The target was a polymorphic toxin type 24 domain-containing protein from Actinomycetes, possibly a single domain of it.

Target sequence: MVARGTICRWQDGPKNGTLYKTDPETGKVTNYTTYDSDGRALKHVDLEGSPHGGVETPHVVEYARNENPKTGQVFVRPSRSVRAAFPWEIP

Starting antibody Fv: VH: QVQLVQSGAEVKKPGASVKVSCKASGYTFTSSFINWMRQAPGQGLEWMGWISPFFLYTTYADKFQGRVTFTLDTSISTAYMELSRLRSDDTAVYYCARFNKEPPPHREVDIWGQGTLVTVSS VL: DVVMTQSPLSLPVTLGQPASISCRSSQSLLYDDGRNILHWYLQKPGQSPQLLIYEASNRFSGVPDRFSGSGSGTDFTLKISRVEAEDVGVYYCMQIMYTRFTFGQGTKLEIK

The predicted pose of the binder on its target:
């Protein structure tokens, strides 16, 4: 089980994959993150918990891509906007 | 073949509760949401909410919040809708329907139950 | 909630003639992948609704090709090229893009 922590932990994960987090008491999935072909975060979906940015769960934080123009290095940051999850994003 | 079969018609008095069942067959029950809709006589379709069988997450339309409860019995692939404190304007045909989202990219309500008439009269 | 507005609400049609039904949504139904999460249903007399067109323009399995759907974003149209007696019923548009699903008011198609 991966403890919830800094924003850096969500930025990297399985290439073209999904990382699920569960409540250790219930075994219920509480959130998940999807990743692109380079293993960089695409979106983080909270299925339950407190509102974020005034948006109730289930909600989604999408990740923006940024490229260093000198090196070509790509990194991701969470977008400022939070949106409600679409129905097909809820497992 | 995918099928949703609902319980039979009910006659209730105001103030009572009703519980309608919806038995699914022909697909993996936990792979799709169950929606509940109703249709008063001569009126249009009204969405009441849905339940996820996999996570037991529910969403209710505001109009029904506090009066409706969705439950499941996954061992018999059956969903239930219970509506309490019935009044005459709850007289309607109640439908369950599958929101199919598996496999991707499915995003449609595709299979409906046959409907259950609930009549509320004094 | 997203408001879905259909017109007309009553549609008498002569057999063999075309029919057209409009549906407008109060919010865009166009998803980032280019798909419109708007569906059309037909409820024949005494029956449950049945899926006719999914994602604005795709015919569901078994639906005759005289049915077609078009539109994007907030404005959508269902067309029947030549109405047959079996097409009688109430047509609904439905959005399922947002968590709270909503229907249009319905369009009752009748043979005159």
């Amino acid at each position: 089980m991966v403890a919830r922590g800094t924003i850096c932990r969500w930025q990297d994960g399985p290439k073209n994959g999904t990382l699920y987090k569960t409540d250790p008491e219930t075994g219920k999935v509480t959130n998940y993150t999807t990743y692109d072909s380079d293993g960089r975060a695409l979106k983080h979906v909270d299925l339950e918990g407190s509102p974020h940015g005034g948006v109730e769960t289930p909600h989604v934080v999408e990740y923006a891509r940024n490229e260093n123009p000198k090196t070509g290095q790509v990194f991701v940051r969470p977008s400022r906007s939070v949106r409600a999850a679409f129905p097909w994003e809820i497992p | 073949q995918v099928q949703l079969v609902q319980s039979g018609a009910e006659v209730k008095k105001p103030g009572a509760s009703v519980k309608v069942s919806c038995k699914a067959s022909g697909y993996t029950f936990t792979s799709s949401f169950i929606n509940w809709m109703r249709q008063a006589p001569g009126q249009g379709l009204e969405w009441m909410g849905w339940i996820s069988p996999f996570f037991l997450y529910t969403t209710y339309a505001d109009k029904f919040q506090g009066r409706v409860t969705f439950t499941l019995d996954t061992s018999i692939s059956t969903a239930y809708m219970e509506l309490s404190r019935l009044r005459s304007d709850d007289t309607a045909v109640y439908y369950c329907a599958r929101f199919n989202k598996e496999p991707p990219p499915h995003r449609e309500v595709d299979i409906w139950g046959q409907g259950t008439l609930v009549t509320v009269s004094s | 909630d997203v408001v879905m507005t259909q017109s007309p609400l009553s549609l008498p049609v002569t057999l063999g003639q075309p029919a057209s039904i409009s549906c407008r949504s109060s919010q865009s139904l166009l998803y980032d992948d280019g798909r419109n999460i708007l569906h059309w249903y037909l409820q024949k007399p005494g029956q449950s609704p049945q899926l006719l067109i999914y994602e604005a323009s795709n015919r569901f399995s078994g639906v005759p090709d005289r049915f077609s759907g078009s539109g994007s974003g907030t404005d959508f149209t269902l067309k029947i090229s030549r109405v047959e007696a079996e097409d009688v019923g109430v047509y609904y548009c439905m959005q399922i893009m947002y968590t709270r699903f909503t229907f249009g008011q319905g369009t009752k198609l009748e043979i005159k």

Residues are numbered sequentially along each chain. Binder residues are marked heavy or light, and all others belong to the target. The site centered on the largely hydrophobic end of the target sequence: A85, F86, I90 and P91 in loops, and P87 and W88 in a helical turn. Nearby lay strand residues T18, Y20 and Y32 and loop residues V29, L47 and P58. All structures were modeled, and every binding outcome is a prediction from the modeled interface, not a measurement.

## Step 1: heavy F55Y

Heavy F55Y, in CDR-H2, ranked about level with the start and was not kept. The phenylalanine had rested on P91. Tyrosine also reached K28, V29 and L47 and hydrogen-bonded to the V29 backbone, while light M97 picked up W88. The added contacts brought no predicted gain, for reasons the model left unclear.

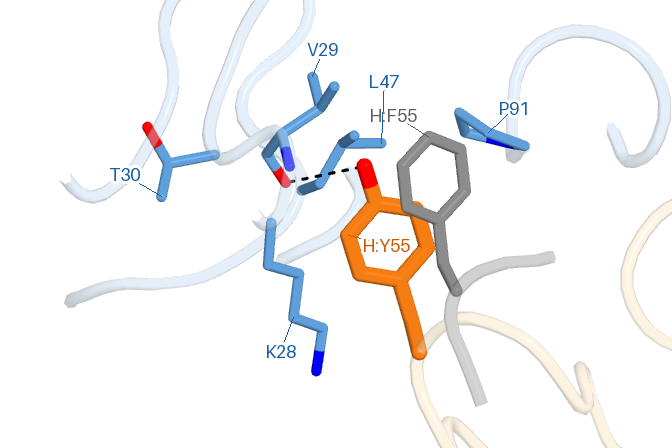
Heavy F55Y, with the old side chain in gray, the new one in orange, and target K28, V29, L47 and P91 in blue. These views use one predicted model apiece and draw its polar contacts as dashes; the text counts only contacts that most of the models share.

## Step 2: heavy R107F

Computed binding held steady with heavy R107F, in CDR-H3, so arginine stayed. Both side chains lay against W88, suggesting that this contact did not need a positive charge.

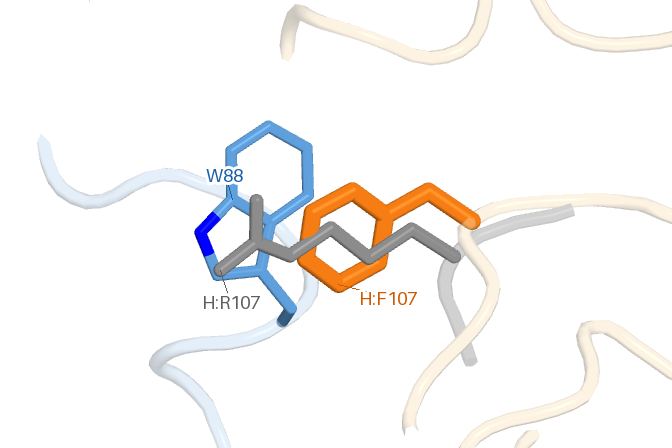
Heavy R107F beside target W88.

## Step 3: heavy Y57F

Heavy Y57F, in CDR-H2, was comparable to the start by the score and was set aside. Without its hydroxyl, the ring exchanged P58 for L47 and I90, apparently an even trade of hydrophobic partners.

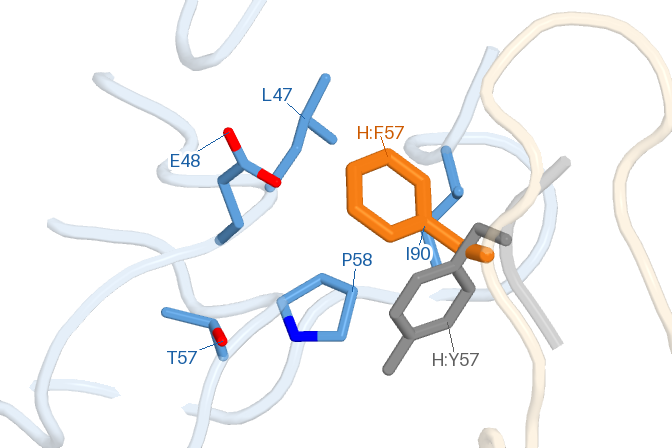
Heavy Y57F with target L47, P58 and I90.

## Step 4: heavy R107Y

The substitution heavy R107Y made little difference to the ranking, and the start remained the best design so far. Tyrosine met W88 as arginine had, and an aromatic ring again offered no evident advantage.

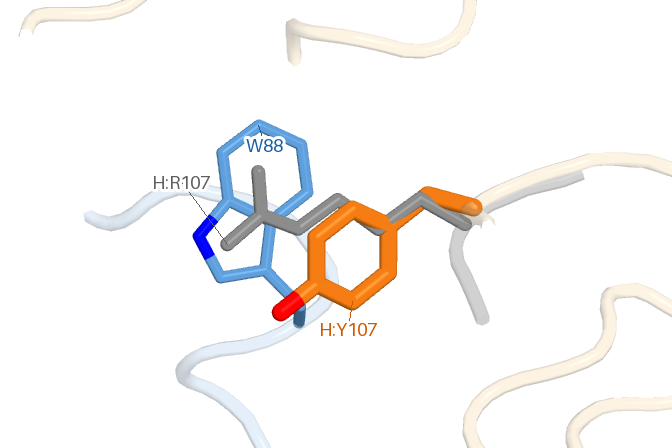
Heavy R107Y next to target W88.

## Step 5: heavy W50I

Heavy W50I, in CDR-H2, was predicted to impair binding and was dropped. Tryptophan had pressed against I90, but the variant could not be placed reliably on the target, leaving its contacts unknown. Isoleucine, though hydrophobic, may have been too small to replace the broad indole ring.

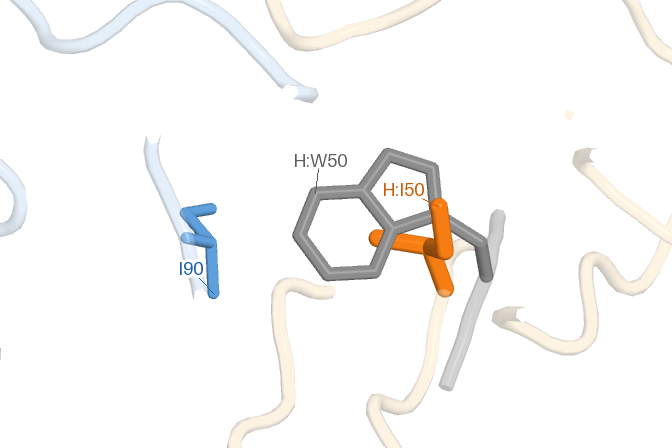
Heavy W50I near target I90.

## Step 6: heavy Y57I

With heavy Y57I, computed binding was essentially unchanged, and tyrosine was retained. Isoleucine leaned on L47 instead of P58, so a sizable aliphatic group seemed an adequate substitute for the ring in this background.

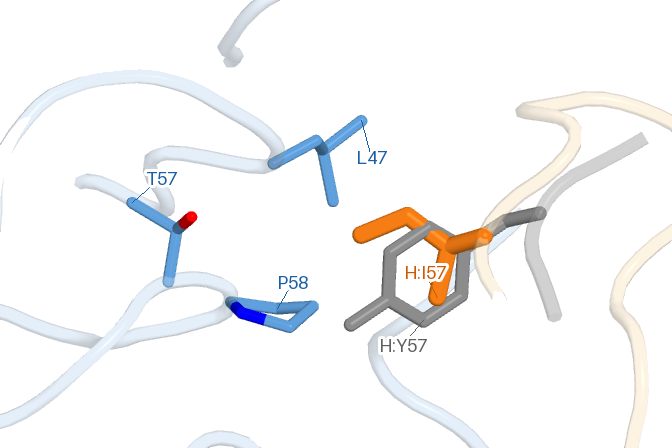
Heavy Y57I with target L47, T57 and P58.

## Step 7: heavy F33Q

Heavy F33Q, in CDR-H1, ranked better and became the best design so far. Phenylalanine had packed against P87 and I90, whereas glutamine hydrogen-bonded to their backbones. Around it, heavy W50 gained contact with P87, heavy S52 with I90 and heavy F54 with Y20, although light T99 lost its hydrogen bond to the A85 backbone.

Even a hydrophobic segment exposes polar backbone groups, which an amide can satisfy and a phenyl ring cannot. That pairing, perhaps with closer seating of the neighbors, probably accounted for the gain.

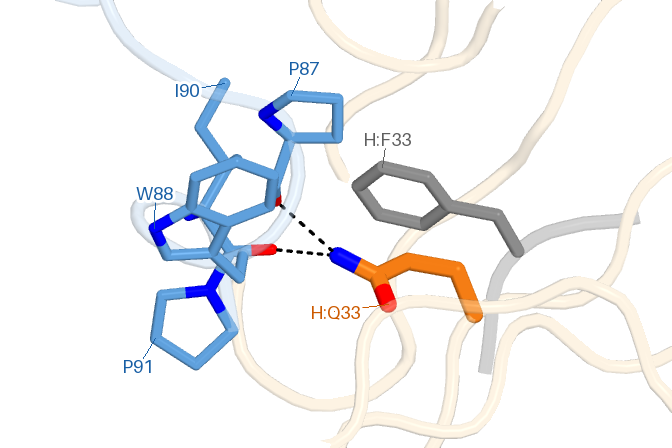
Heavy F33Q among target P87, W88, I90 and P91.

## Step 8: light T99D

Computed binding went down sharply with light T99D, in CDR-L3, and the substitution was discarded. Threonine had been sitting against P87, and the aspartate variant gave no trustworthy binding arrangement. A plausible cause was the cost of burying a negative charge beside nonpolar residues.

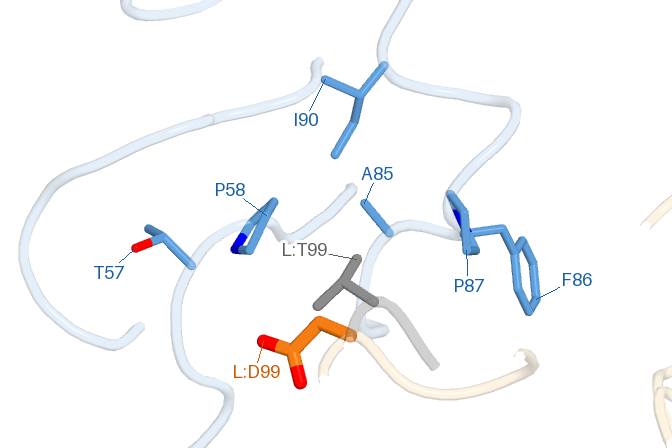
Light T99D, superimposed on the earlier design's pose, with target P58, A85, F86, P87 and I90.

## Step 9: light T99I

Light T99I was predicted to stabilize the complex and was carried forward with heavy F33Q. The contact moved from P87 to A85. Since threonine no longer hydrogen-bonded to the target, giving up its hydroxyl probably cost little, while isoleucine kept the branched shape and added nonpolar surface.

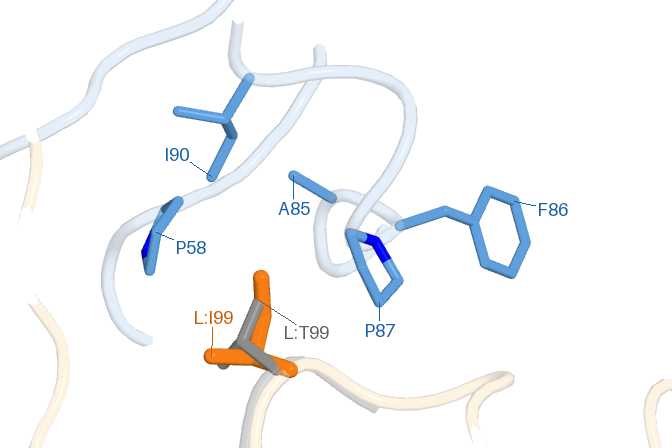
Light T99I with target P58, A85, F86 and P87.

## Step 10: light I96T

Light I96T, also in CDR-L3, was superior by the score and joined the best design so far. Both the old and new side chains only grazed P87 and W88, so direct contacts did not explain the result. Elsewhere, heavy K101 regained a hydrogen bond to the I90 backbone seen in the starting model, and heavy S52 stopped packing against I90. The effect may have been indirect, through the way neighboring loops settled.

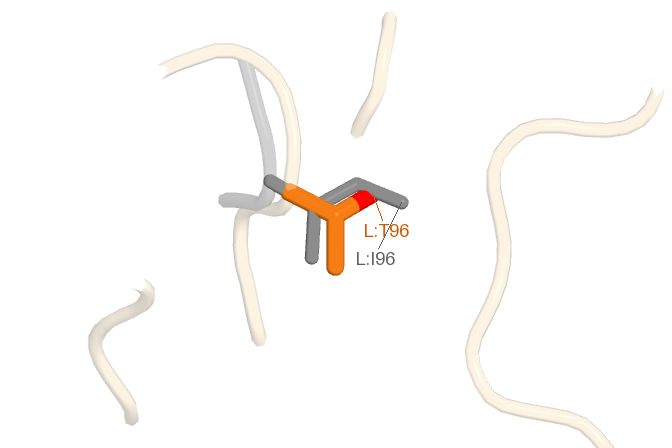
Light I96T, with no target residue near enough to be drawn.

## Step 11: heavy Y57V

Heavy Y57V ranked worse and was not adopted. Tyrosine by now spanned L47, P58 and I90, and valine fell short of P58. Among other shifts, heavy W50 lost P87, heavy P53 lost P91 and heavy F55 traded Y32 for L47. New contacts with I90 from heavy S52 and light I99 evidently did not compensate. Valine was probably too short for this patch, although the tolerated isoleucine had been tried in a different background.

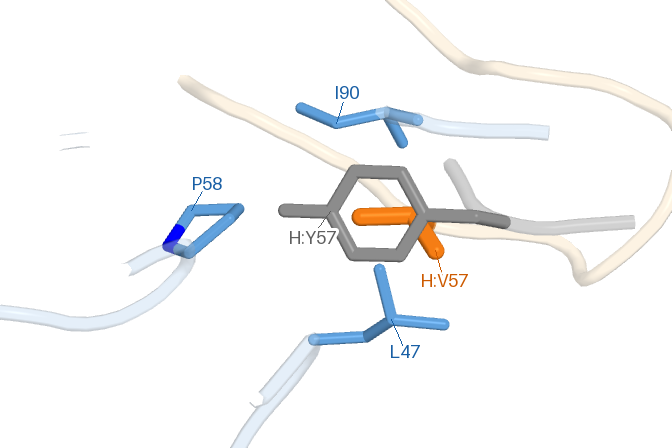
Heavy Y57V facing target L47, P58 and I90.

## Step 12: light I99M

Light I99M was predicted to destabilize the complex, so isoleucine stayed. In the best design so far it touched both P58 and A85, whereas methionine lay against P87. Heavy P53 also lost P91, while heavy F55 gained L47. Hydrophobicity alone seemed insufficient here, with a compact, branched side chain fitting better than a long, flexible one.

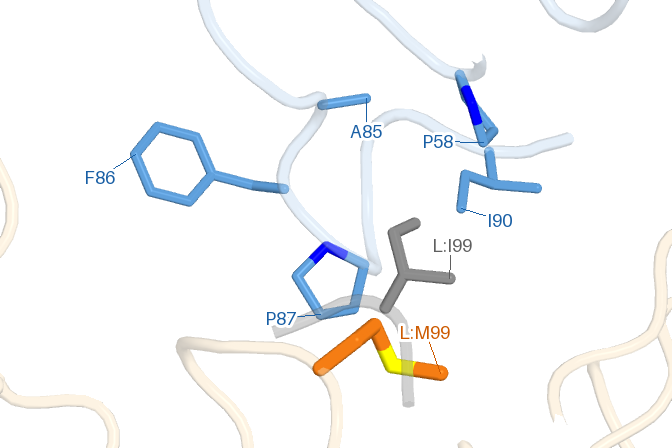
Light I99M amid target P58, A85, F86 and P87.

## Step 13: heavy R107I

The ranking hardly moved with heavy R107I, which was not kept. Isoleucine preserved the contact with W88. Extra packing of heavy S52 against I90 and light I99 against P87 brought no computed benefit.

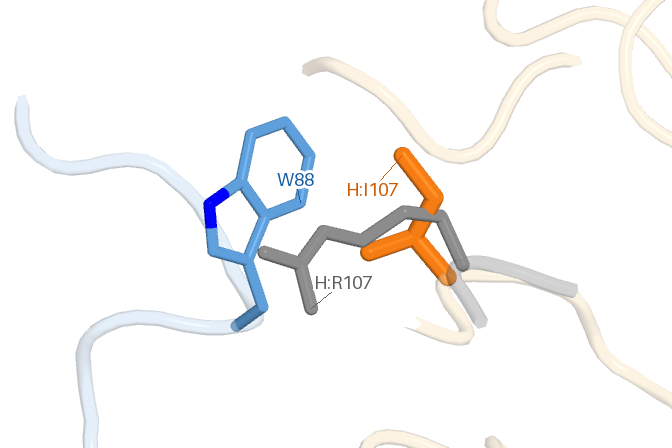
Heavy R107I alongside target W88.

## Step 14: heavy R107Y

Heavy R107Y, now in the updated background, again ranked about the same, and arginine remained. Tyrosine took over the contact with W88, and heavy S52 picked up I90. Charged, aromatic and aliphatic residues had all served similarly, perhaps because each offered W88 enough nonpolar surface.

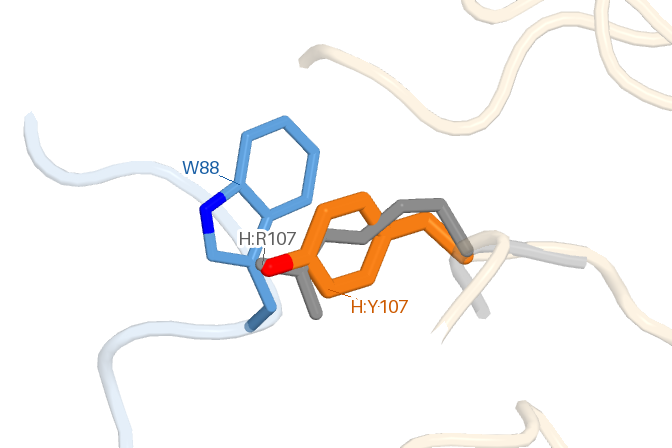
Heavy R107Y and target W88.

## Step 15: heavy Y57N

Heavy Y57N was far inferior by the score and was rejected. Where tyrosine had covered L47, P58 and I90, asparagine merely brushed K28, L47 and I90. Heavy P53 and heavy F54 came away from P91, and heavy F55 from Y32, though light I99 gained I90. A short polar side chain probably left the hydrophobic patch poorly covered and loosened the rest of CDR-H2. Unlike glutamine at heavy 33, this amide found no hydrogen bond to the target backbone.

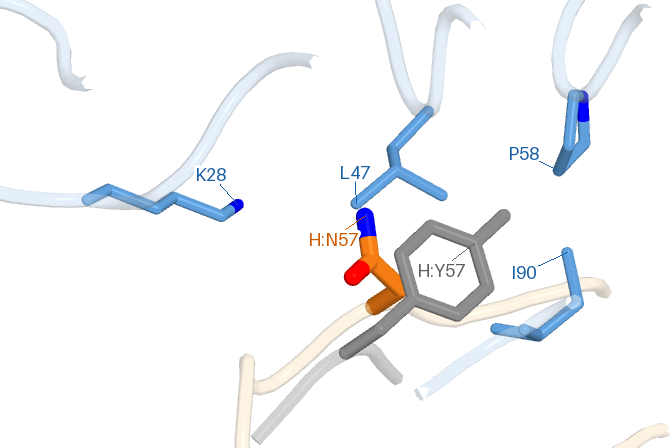
Heavy Y57N with target K28, L47, P58 and I90.

## Step 16: light Y98V

With light Y98V, in CDR-L3, computed binding went down, and tyrosine was retained. Neither residue made more than glancing contact with P87. However, heavy Q33 lost its hydrogen bond to the P87 backbone, and heavy P53 and heavy F54 lost P91, while light I99 gained P87. The tyrosine may have supported the interface indirectly by helping to position the loops.

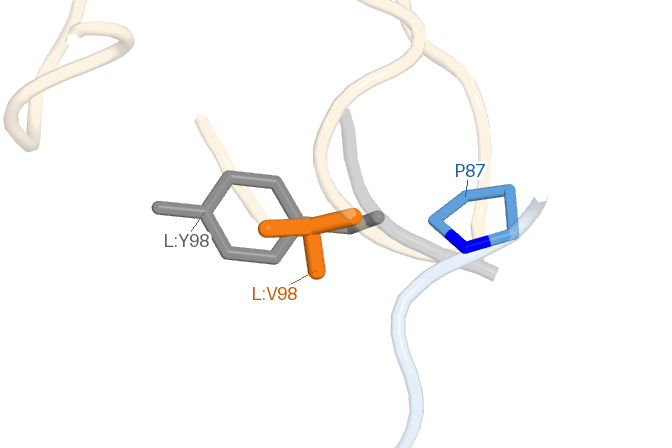
Light Y98V near target P87.

## The resulting design

The best design overall carried heavy F33Q, light T99I and light I96T. It ranked far better than the start, and its interface was predicted with moderate confidence.

Final sequence: VH: QVQLVQSGAEVKKPGASVKVSCKASGYTFTSSQINWMRQAPGQGLEWMGWISPFFLYTTYADKFQGRVTFTLDTSISTAYMELSRLRSDDTAVYYCARFNKEPPPHREVDIWGQGTLVTVSS VL: DVVMTQSPLSLPVTLGQPASISCRSSQSLLYDDGRNILHWYLQKPGQSPQLLIYEASNRFSGVPDRFSGSGSGTDFTLKISRVEAEDVGVYYCMQTMYIRFTFGQGTKLEIK

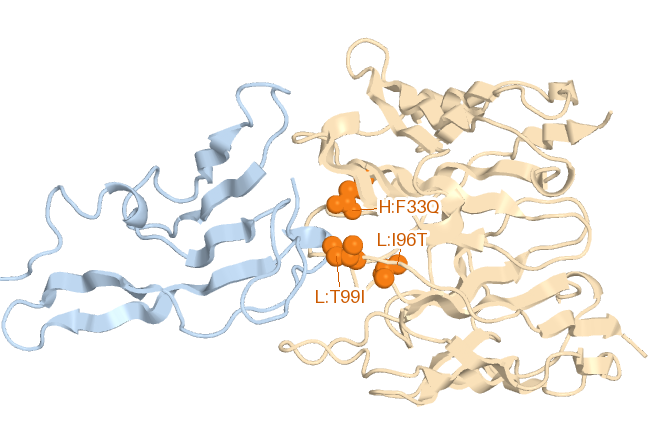
The whole final complex, with the target in pale blue, the binder in pale orange, and side chains that differ from the start as orange spheres.

## What this target wants from a binder

The predictions favored nonpolar and aromatic packing around the segment from A85 to P91, combined with hydrogen bonds to its backbone. In the final model, heavy W50, heavy F99 and light F101 gathered around P87, while light Y31, light I37 and light M97 between them covered F86 and W88. Heavy P53, heavy F54 and heavy F55 surrounded P91, with heavy F55 extending to Y20, V29 and Y32. Hydrogen bonds to the target backbone came from heavy Q33, heavy S52, heavy K101 and the main chain of heavy F55. Most of these positions were never varied, so their roles rested on modeled contacts alone.

Among the varied positions, the predictions preferred glutamine to phenylalanine at heavy 33, tryptophan to isoleucine at heavy 50, a large hydrophobic side chain at heavy 57, and branched, nonpolar isoleucine at light 99. They also favored threonine at light 96 and tyrosine at light 98, despite little direct contact. Heavy 55 accepted phenylalanine or tyrosine, and heavy 107 tolerated every replacement tried.

The choices to avoid most, by these predictions, were short charged or polar residues against the hydrophobic surface, namely aspartate at light 99 and asparagine at heavy 57. Lesser penalties came with isoleucine at heavy 50, valine at heavy 57 or light 98, and methionine at light 99.